Substitutions in a nanobody designed against CheW

The target was the chemotaxis protein CheW from Helicobacter pylori.

Target sequence: MSNQLKDLFERQKEASAGSKQEDNEEVLQFIGFIIGDEEYAIPILNILEIVKPIGYTRVPETPNYVLGVFNLRGNVFPLISLRLKFGLKAEKQNKDTRYLVVRHNDQIAGFFIDRLTEAIRIKQTDIDPVPETLSDNNNLTYGIGKQNDRLVTILRVEEILKKDF

Starting nanobody, numbered sequentially rather than by an antibody scheme: QWQLVESGGGLVQAGGSLRLSCTASGRTGLPYAMGWYRQTAGNEREWVAYILISGSTNYADSVKGRFTISRDNAKNTVYLQMNSLKPEDTAVYYCAAASDTSSFEDPDDEGISWGQGTPVTVSS

The predicted pose of the binder on its target:
């Protein structure tokens, strides 16, 4: 498990410390969503808000996966297409499209996603971390979570937010 | 759709307090947004407060400083502590849940789930 995932897990435990129940099972919470044919998840502590699409304005001289900027409640944020970031073909916006407004430290952006699935609770023992040596080219994945018969790729928000431009 | 069961309503004198609760069930996932609307006779439902799964909160201006919303994700339950109640707070309070903020903020959105309502009466 990456150090950042461990830190997020500890902060989630502290955020729920008011209940401090005797549940010994370590459970992490995520928002699940679809990009292409795969399910991905982002820790809930990285999510500021989930909204329906908002109009955006293209910004010249940015990578193709930066769709533009959008205004949410008076603040302007970049909009990142996760499809394009993952090397998939672009998809037109539809009724299921959402923006995940995410944060890591002082960086905030919207992630354009194909559709939500659900908020997910995954036991720590059901997360298979990806060794950093195997992920050094793309480094976008914390690990693979298992929930029943489905596999969910847990993303590293901080790596997606790193600018190449 | 989540099934939402509210409790805690009743009759209280102005200046008094009540605590509402609402438990969500019927689905395996947690509601991303939970909160309350209220409705007086002859009027549309009015948003009161919501809390996101992360703990982030939002309040209508009319209740800021008097109402506090909180959430226990382990119990899938949301609470509304209503203090310094005024006769204008008299309404039927409806628990609501949704998978995104935009849906929660639009009471006509088909993605919002509703409770049965719990009446609150604040006498002068």
């Amino acid at each position: 498990m990456s150090n950042q995932l461990k830190d997020l897990f500890e902060r989630q435990k502290e955020a729920s410390a008011g209940s401090k129940q005797e549940d010994n099972e370590e459970v992490l919470q995520f928002i699940g969503f679809i990009i292409g044919d795969e399910e991905y998840a982002i820790p809930i502590l990285n999510i500021l808000e989930i909204v329906k699409p908002i109009g955006y304005t293209r910004v010249p001289e940015t990578p193709n996966y930066v769709l533009g900027v959008f205004n949410l409640r008076g603040n302007v944020f970049p909009l990142i297409s996760l499809r394009l970031k993952f090397g998939l073909k672009a998809e037109k916006q539809n009724k299921d499209t959402r923006y995940l407004v995410v944060r890591h430290n002082d960086q905030i952006a919207g992630f354009f996603i194909d559709r939500l699935t659900e908020a997910i609770r995954i036991k720590q023992t059901d997360i298979d971390p990806v060794p950093e040596t195997l992920s050094d080219n793309n480094n976008l994945t914390y690990g693979i979570g298992k929930q029943n018969d489905r596999l969910v790729t847990i993303l590293r928000v901080e790596e997606i937010l790193k600018k190449d431009f | 759709q989540w099934q939402l069961v509210e409790s805690g309503g009743g009759l209280v004198q102005a200046g008094g307090s009540l605590r509402l609760s609402c438990t969500a069930s019927g689905r395996t996932g947690l509601p991303y947004a939970m909160g309350w609307y209220r409705q007086t006779a002859g009027n549309e439902r009015e948003w009161v407060a919501y809390i996101l799964i992360s703990g982030s909160t939002n309040y209508a201006d009319s209740v800021k400083g008097r109402f506090t919303i909180s959430r226990d994700n382990a119990k899938n339950t949301v609470y509304l502590q209503m203090n310094s109640l005024k006769p204008e707070d008299t309404a039927v309070y409806y628990c609501a849940a949704a998978s995104d903020t935009s849906s929660f903020e639009d009471p006509d959105d088909e993605g919002i789930s509703w409770g049965q309502g719990t009446p609150v009466t604040v006498s002068s």

Every structure and binding outcome described here was predicted by computation, and none was measured.

Mutant 1. The first substitution was L to Q at position 30, in the binder's CDR1, where leucine had rested against target R121. The binder bearing it was predicted to stick to the target better than the starting design, and became the running best. Q30 kept the R121 contact and added a backbone-to-backbone hydrogen bond with target A119. Since that bond used no side-chain atoms, glutamine may have helped by letting the loop settle differently.

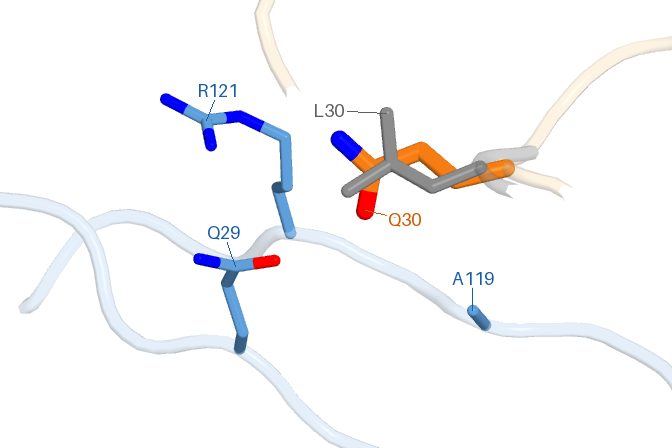
L to Q at position 30 near target Q29, A119 and R121, with the old side chain gray, the new one orange and target residues blue. Only one of the repeated predictions is pictured each time, with dashes for its possible hydrogen bonds; the text counts only contacts that most of the models share.

Mutant 2. S to Y at position 103 replaced a CDR3 serine that only grazed target K52 and R98. It seemed to leave predicted affinity far lower. The mutant could not be placed reliably on the target, so its contacts were unknown; possibly the loop had no room for a ring.

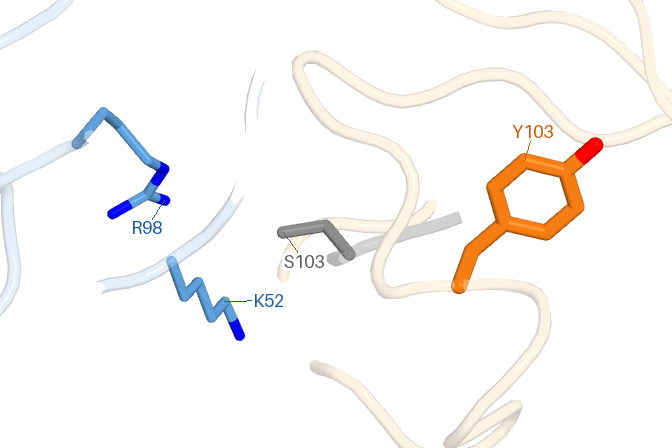
S to Y at position 103, with target K52 and R98.

Mutant 3. G to V at position 29 altered a CDR1 residue in faint contact with target E118 and A119. The variant probably bound worse, according to the prediction. V29 found no stable partner and the binder shifted, gaining contacts with target I44, I47 and A119 but losing others, including the hydrogen bond from binder T28 to target E118. Valine, branched close to the backbone, may have constrained the loop.

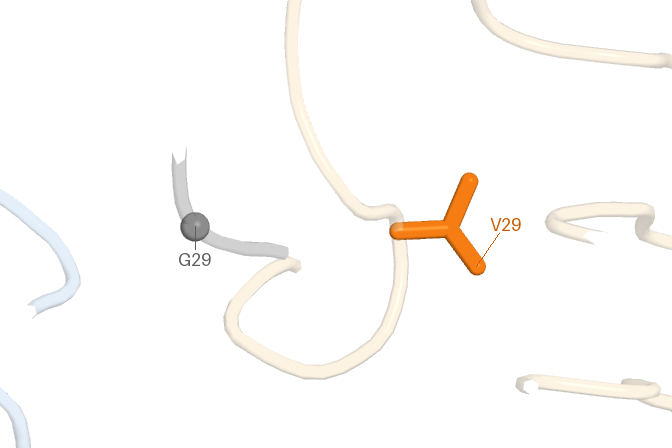
G to V at position 29, with the old binder laid onto the new pose.

Mutant 4. Two CDR1 substitutions came together, R to S at position 27 and Y to I at position 32. R27 had brushed target T117, while Y32 had lain against target I31, E49 and I50. The variant's modelled grip loosened. S27 made no lasting contact, and I32 retained only target I50. Losing the broad ring was a plausible cause, although neither substitution was tested alone.

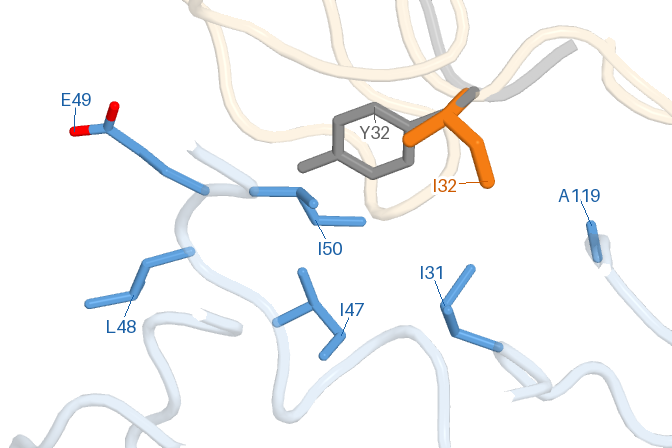
Y to I at position 32, with target residues including I31, E49 and I50.

Mutant 5. D to V at position 100 replaced a CDR3 aspartate that touched target I50 and formed a salt bridge with target R98. Following this substitution, the complex showed severely impaired binding in the prediction. No trustworthy pose emerged. Valine cannot pair with a positive charge, so the loss of the salt bridge was a likely reason.

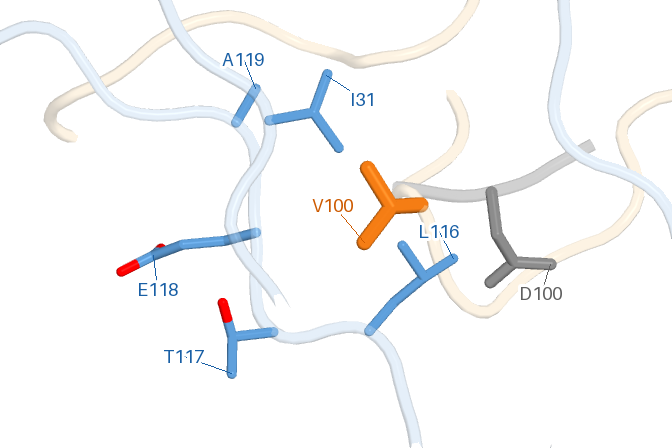
D to V at position 100, with the old binder laid onto the new pose near target I31 and L116 to A119.

Mutant 6. Q to Y at position 30 was combined with S to F at position 54, in CDR2. Q30 had contacted target A119 and R121, and S54 had scarcely reached target I44. Against the running best, this variant was predicted to bind far more weakly. Y30 kept the backbone bond and added contacts with target Q29 and I120, while F54 lay against target I44 and I47. Elsewhere, binder R27 approached the like-charged target R115, and binder D100 lost its packing against target R98. The rings may have gained local contact at the expense of the wider fit.

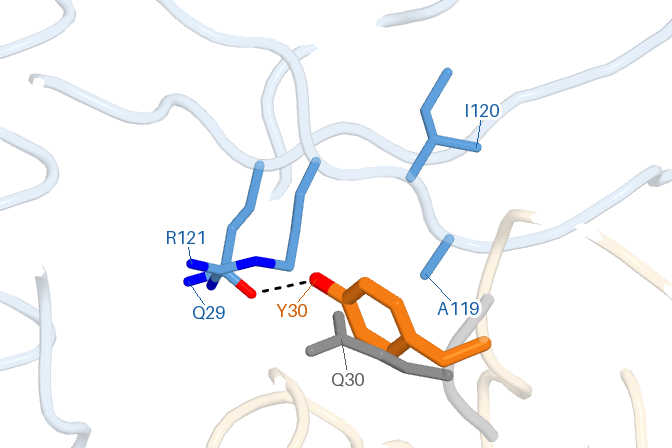
Q to Y at position 30, with target Q29, A119, I120 and R121.

Mutant 7. Q to S at position 30 shortened the residue that bonded to target A119 and leaned on target R121. The binder bearing serine was expected to stick about as well as the running best, which remained mutant 1. S30 preserved the backbone bond but gave up R121, suggesting that this side-chain contact mattered little.

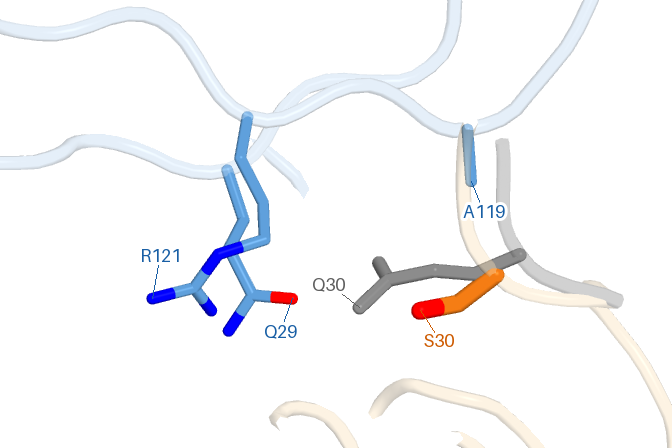
Q to S at position 30, with target Q29, A119 and R121.

Mutant 8. Y to L at position 32 removed the ring that covered target I31, E49 and I50. This appeared to leave computed affinity much lower. L32 still reached I31 and I50 but not E49, and the salt bridge from binder E105 to target R73 disappeared. As with isoleucine, an aliphatic side chain seemed a poor replacement for tyrosine on this partly polar surface.

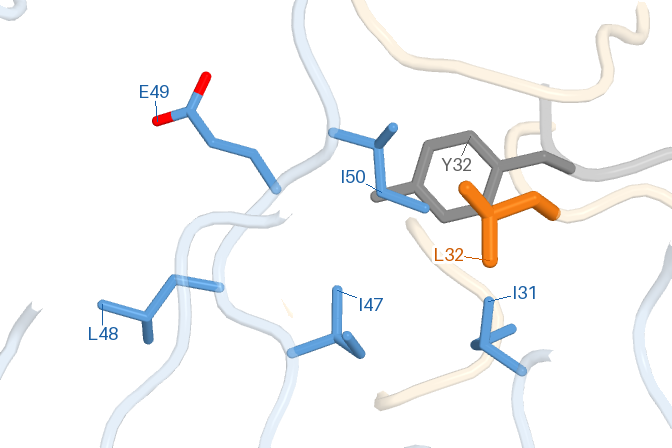
Y to L at position 32, with target I31 and I47 to I50.

Mutant 9. S to W at position 102 changed a CDR3 serine that sat against target V51 and K52 and hydrogen-bonded to the K52 backbone. The variant probably bound far worse, as modelled. It had no dependable pose. Tryptophan lacks serine's hydroxyl and was presumably too large to lie so near the target's main chain.

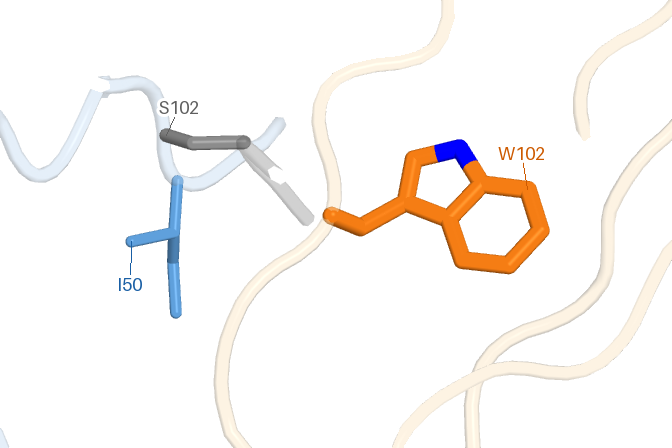
S to W at position 102, with the old binder laid onto the new pose near target I50.

Mutant 10. S to R at position 99 lengthened a CDR3 residue that had only skimmed target I50 and L116. The predicted grip tightened, and this mutant, carrying Q30 and R99, became the running best. R99 hydrogen-bonded to the backbone of target T117, and the backbone of binder G29 gained a bond to target E118. Arginine apparently supplied both the reach and the hydrogen-bond donor that the site called for.

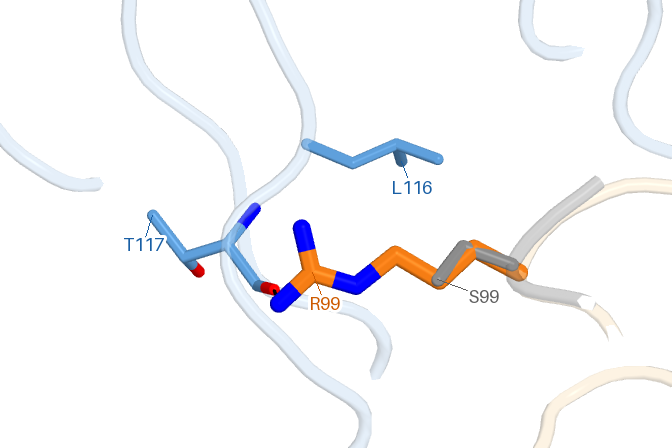
S to R at position 99, with target L116 and T117.

Mutant 11. Y to M at position 32 accompanied D to F at position 100. Y32 had contacted target I31, I47, E49 and I50, and D100 had touched target I50 and paired with target R98. After these substitutions, the complex showed greatly impaired computed binding. Its arrangement was too uncertain to read. Both positions had been sensitive before, so either could have been responsible.

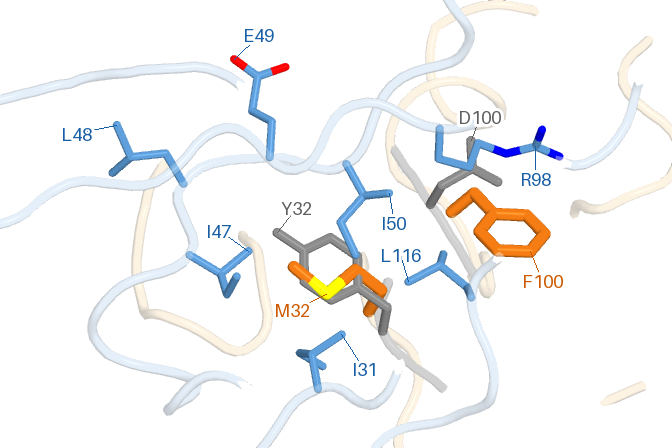
Y to M at position 32 and D to F at position 100, with target residues including I31, E49, I50 and R98.

Mutant 12. A to V at position 33 enlarged a CDR1 residue with no persistent target contact. Compared with the running best, the variant was predicted to bind more weakly. V33 also stayed off the target, while target E49 lost contact with binder Y32 and gained it with binder T101. These contacts did not clearly explain the decline.

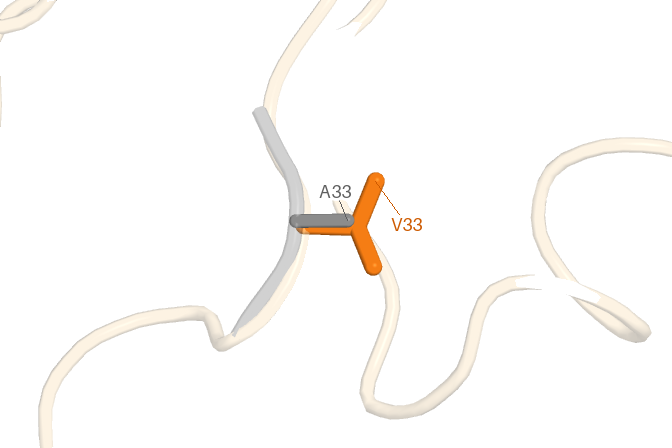
A to V at position 33 of the binder.

Mutant 13. G to M at position 29 came with Q to A at position 30. The binder's G29 backbone had bonded to target E118, while its Q30 had by now bonded to target Q29 and rested on target R121. The binder bearing both was predicted to stick better than the running best and replaced it, with R99 retained. M29 had no steady partner, and A30 only brushed target Q29 and I44. The pose shifted, however: binder P31, L52 and I53 gained packing against target A119, E49 and I47, respectively, while binder Y32 left target I31, I47 and E49. The gain probably came from this reseating, which could not be assigned to either substitution alone.

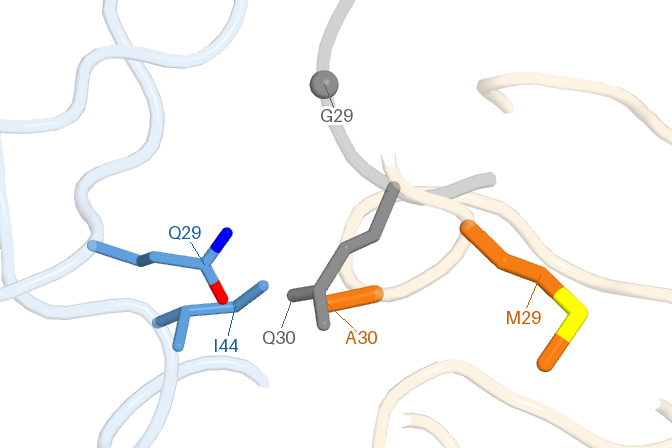
G to M at position 29 and Q to A at position 30, with the old binder laid onto the new pose near target Q29 and I44.

Mutant 14. S to L at position 54 replaced a serine that now nestled against target L48, bonding to its backbone through both main chain and hydroxyl. The substitution seemed to leave predicted affinity lower. L54 touched target L45, I47 and L48 but made neither hydrogen bond. The added hydrophobic contact apparently did not repay that loss.

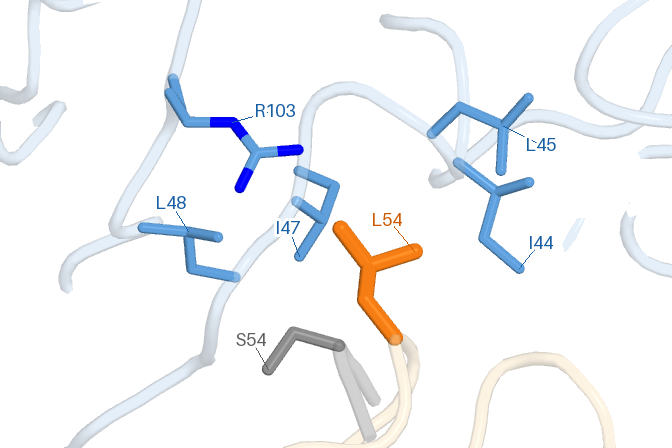
S to L at position 54, with target residues including L45, I47 and L48.

Mutant 15. Y to D at position 50, in CDR2, was paired with R to V at position 99. Binder Y50 had grazed target R73, and R99 had lain along target L116 and bonded to the T117 backbone. The variant probably bound much worse, by prediction. D50 held no stable contact, V99 hardly reached target I50 and L116, and binder S54 lost its main-chain bond to target L48. Losing arginine's reach may have contributed, but the two effects were not separated.

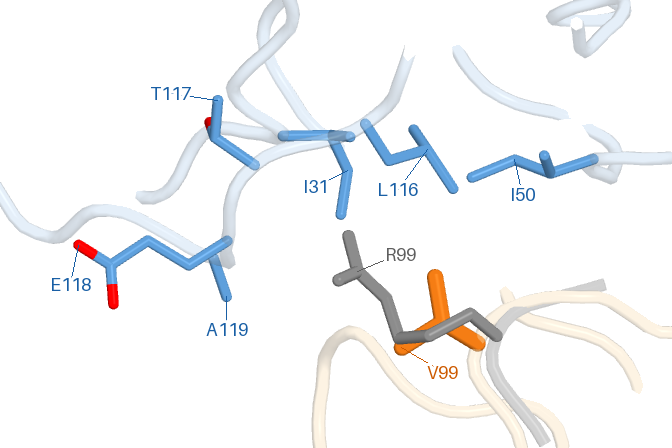
R to V at position 99, with target residues including I50, L116 and T117.

Mutant 16. D to W at position 100 replaced the aspartate that lay against target I50, V51 and K52 and paired with target R98. The modelled grip loosened sharply. W100 touched all those residues but formed no salt bridge, and binder R99 lost its hold on target L116 and T117. Together with the valine result, this suggested that hydrophobic packing could not stand in for a compact negative charge.

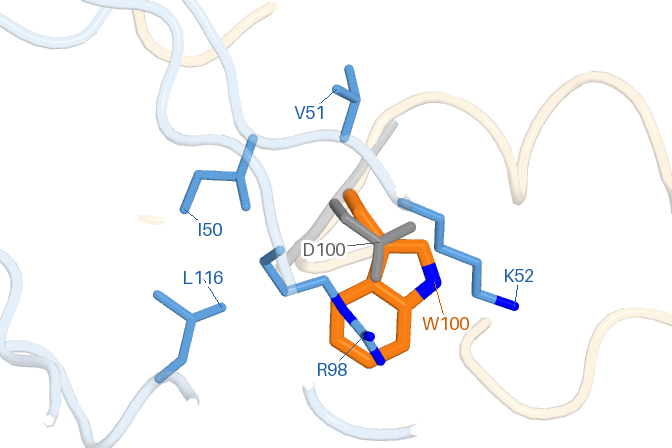
D to W at position 100, with target I50, V51, K52, R98 and L116.

Mutant 17. T to M at position 101 changed a CDR3 threonine that hydrogen-bonded to target E49 and paired backbones with target I50. Following the substitution, predicted binding was strongly impaired. M101 kept the backbone bond but merely rested against E49. The hydroxyl therefore seemed important, since methionine offers no comparable donor to a carboxylate.

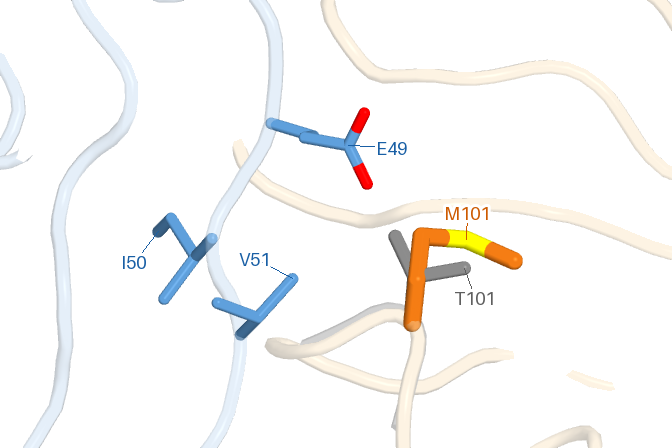
T to M at position 101, with target E49, I50 and V51.

Mutant 18. R to Y at position 99 exchanged the arginine that engaged target L116 and the T117 backbone. Set beside the running best, the variant was computed to bind far more weakly. Y99 kept L116 but missed the hydrogen bond, and binder I53, S54 and D100 each lost a contact. A rigid ring probably could not position its donor as flexible arginine had.

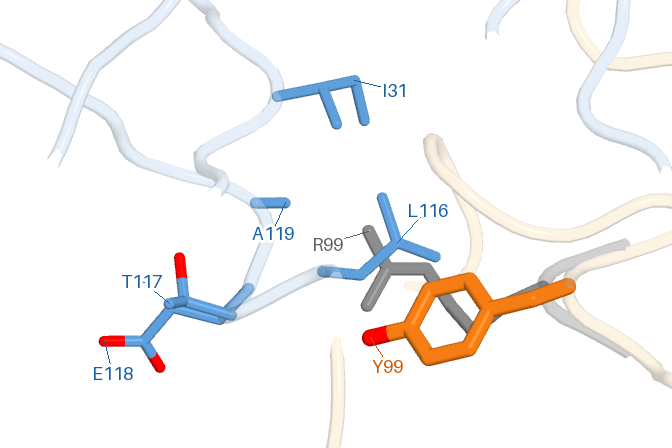
R to Y at position 99, with target I31 and L116 to A119.

Mutant 19. I to L at position 53, in CDR2, was joined by R to W at position 99. I53 had pressed against target I44, I47 and I50, and R99 had held target L116 and T117. The binder bearing both was predicted to stick far worse than the running best. L53 contacted target I31, I47 and E49, while W99 spread over target I31, I50, L116 and E118. The T117 bond vanished, as did the main-chain bond from binder S54 to target L48. This echoed the other replacements of R99, although L53 may have shared the blame.

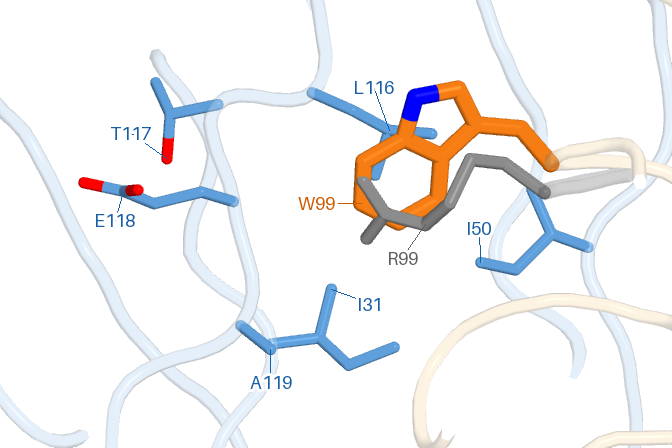
R to W at position 99, with target I31, I50 and L116 to A119.

The best design overall was mutant 13, which was predicted to bind far better than the start and had a confidently modelled interface. Its net substitutions were G to M at position 29, L to A at position 30 and S to R at position 99.

Final sequence: QWQLVESGGGLVQAGGSLRLSCTASGRTMAPYAMGWYRQTAGNEREWVAYILISGSTNYADSVKGRFTISRDNAKNTVYLQMNSLKPEDTAVYYCAAARDTSSFEDPDDEGISWGQGTPVTVSS

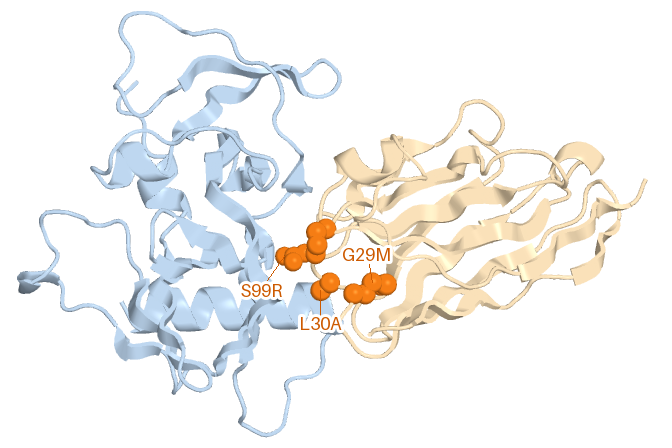
The final complex, with the target pale blue, the binder pale orange and the side chains that differ from the start as orange spheres.

The predictions favored a binder whose CDR3 made well-placed polar contacts. This meant long, flexible R99 reaching the target T117 backbone, acidic D100 pairing with target R98, and the small hydroxyl residues T101 and S102 bonding to target E49 and the K52 backbone. Binder D109, never varied, added a salt bridge to target K52. In CDR2, small polar S54 bonded to the target L48 backbone, L52 rested on target E49, and hydrophobic I53 covered target I44, I47 and I50. In CDR1, P31 lay against target I44 and A119, while M29 and A30 were favored as a pair, apparently for their effect on the pose.

The predictions argued against bulky or hydrophobic replacements at binder positions 99 to 103 and 54, and against valine at 29 or 33. They also favored keeping Y32, although it was tested only before the pose shifted. On this surface of CheW, extra packing generally did not make up for a lost hydrogen bond or salt bridge from CDR2 or CDR3.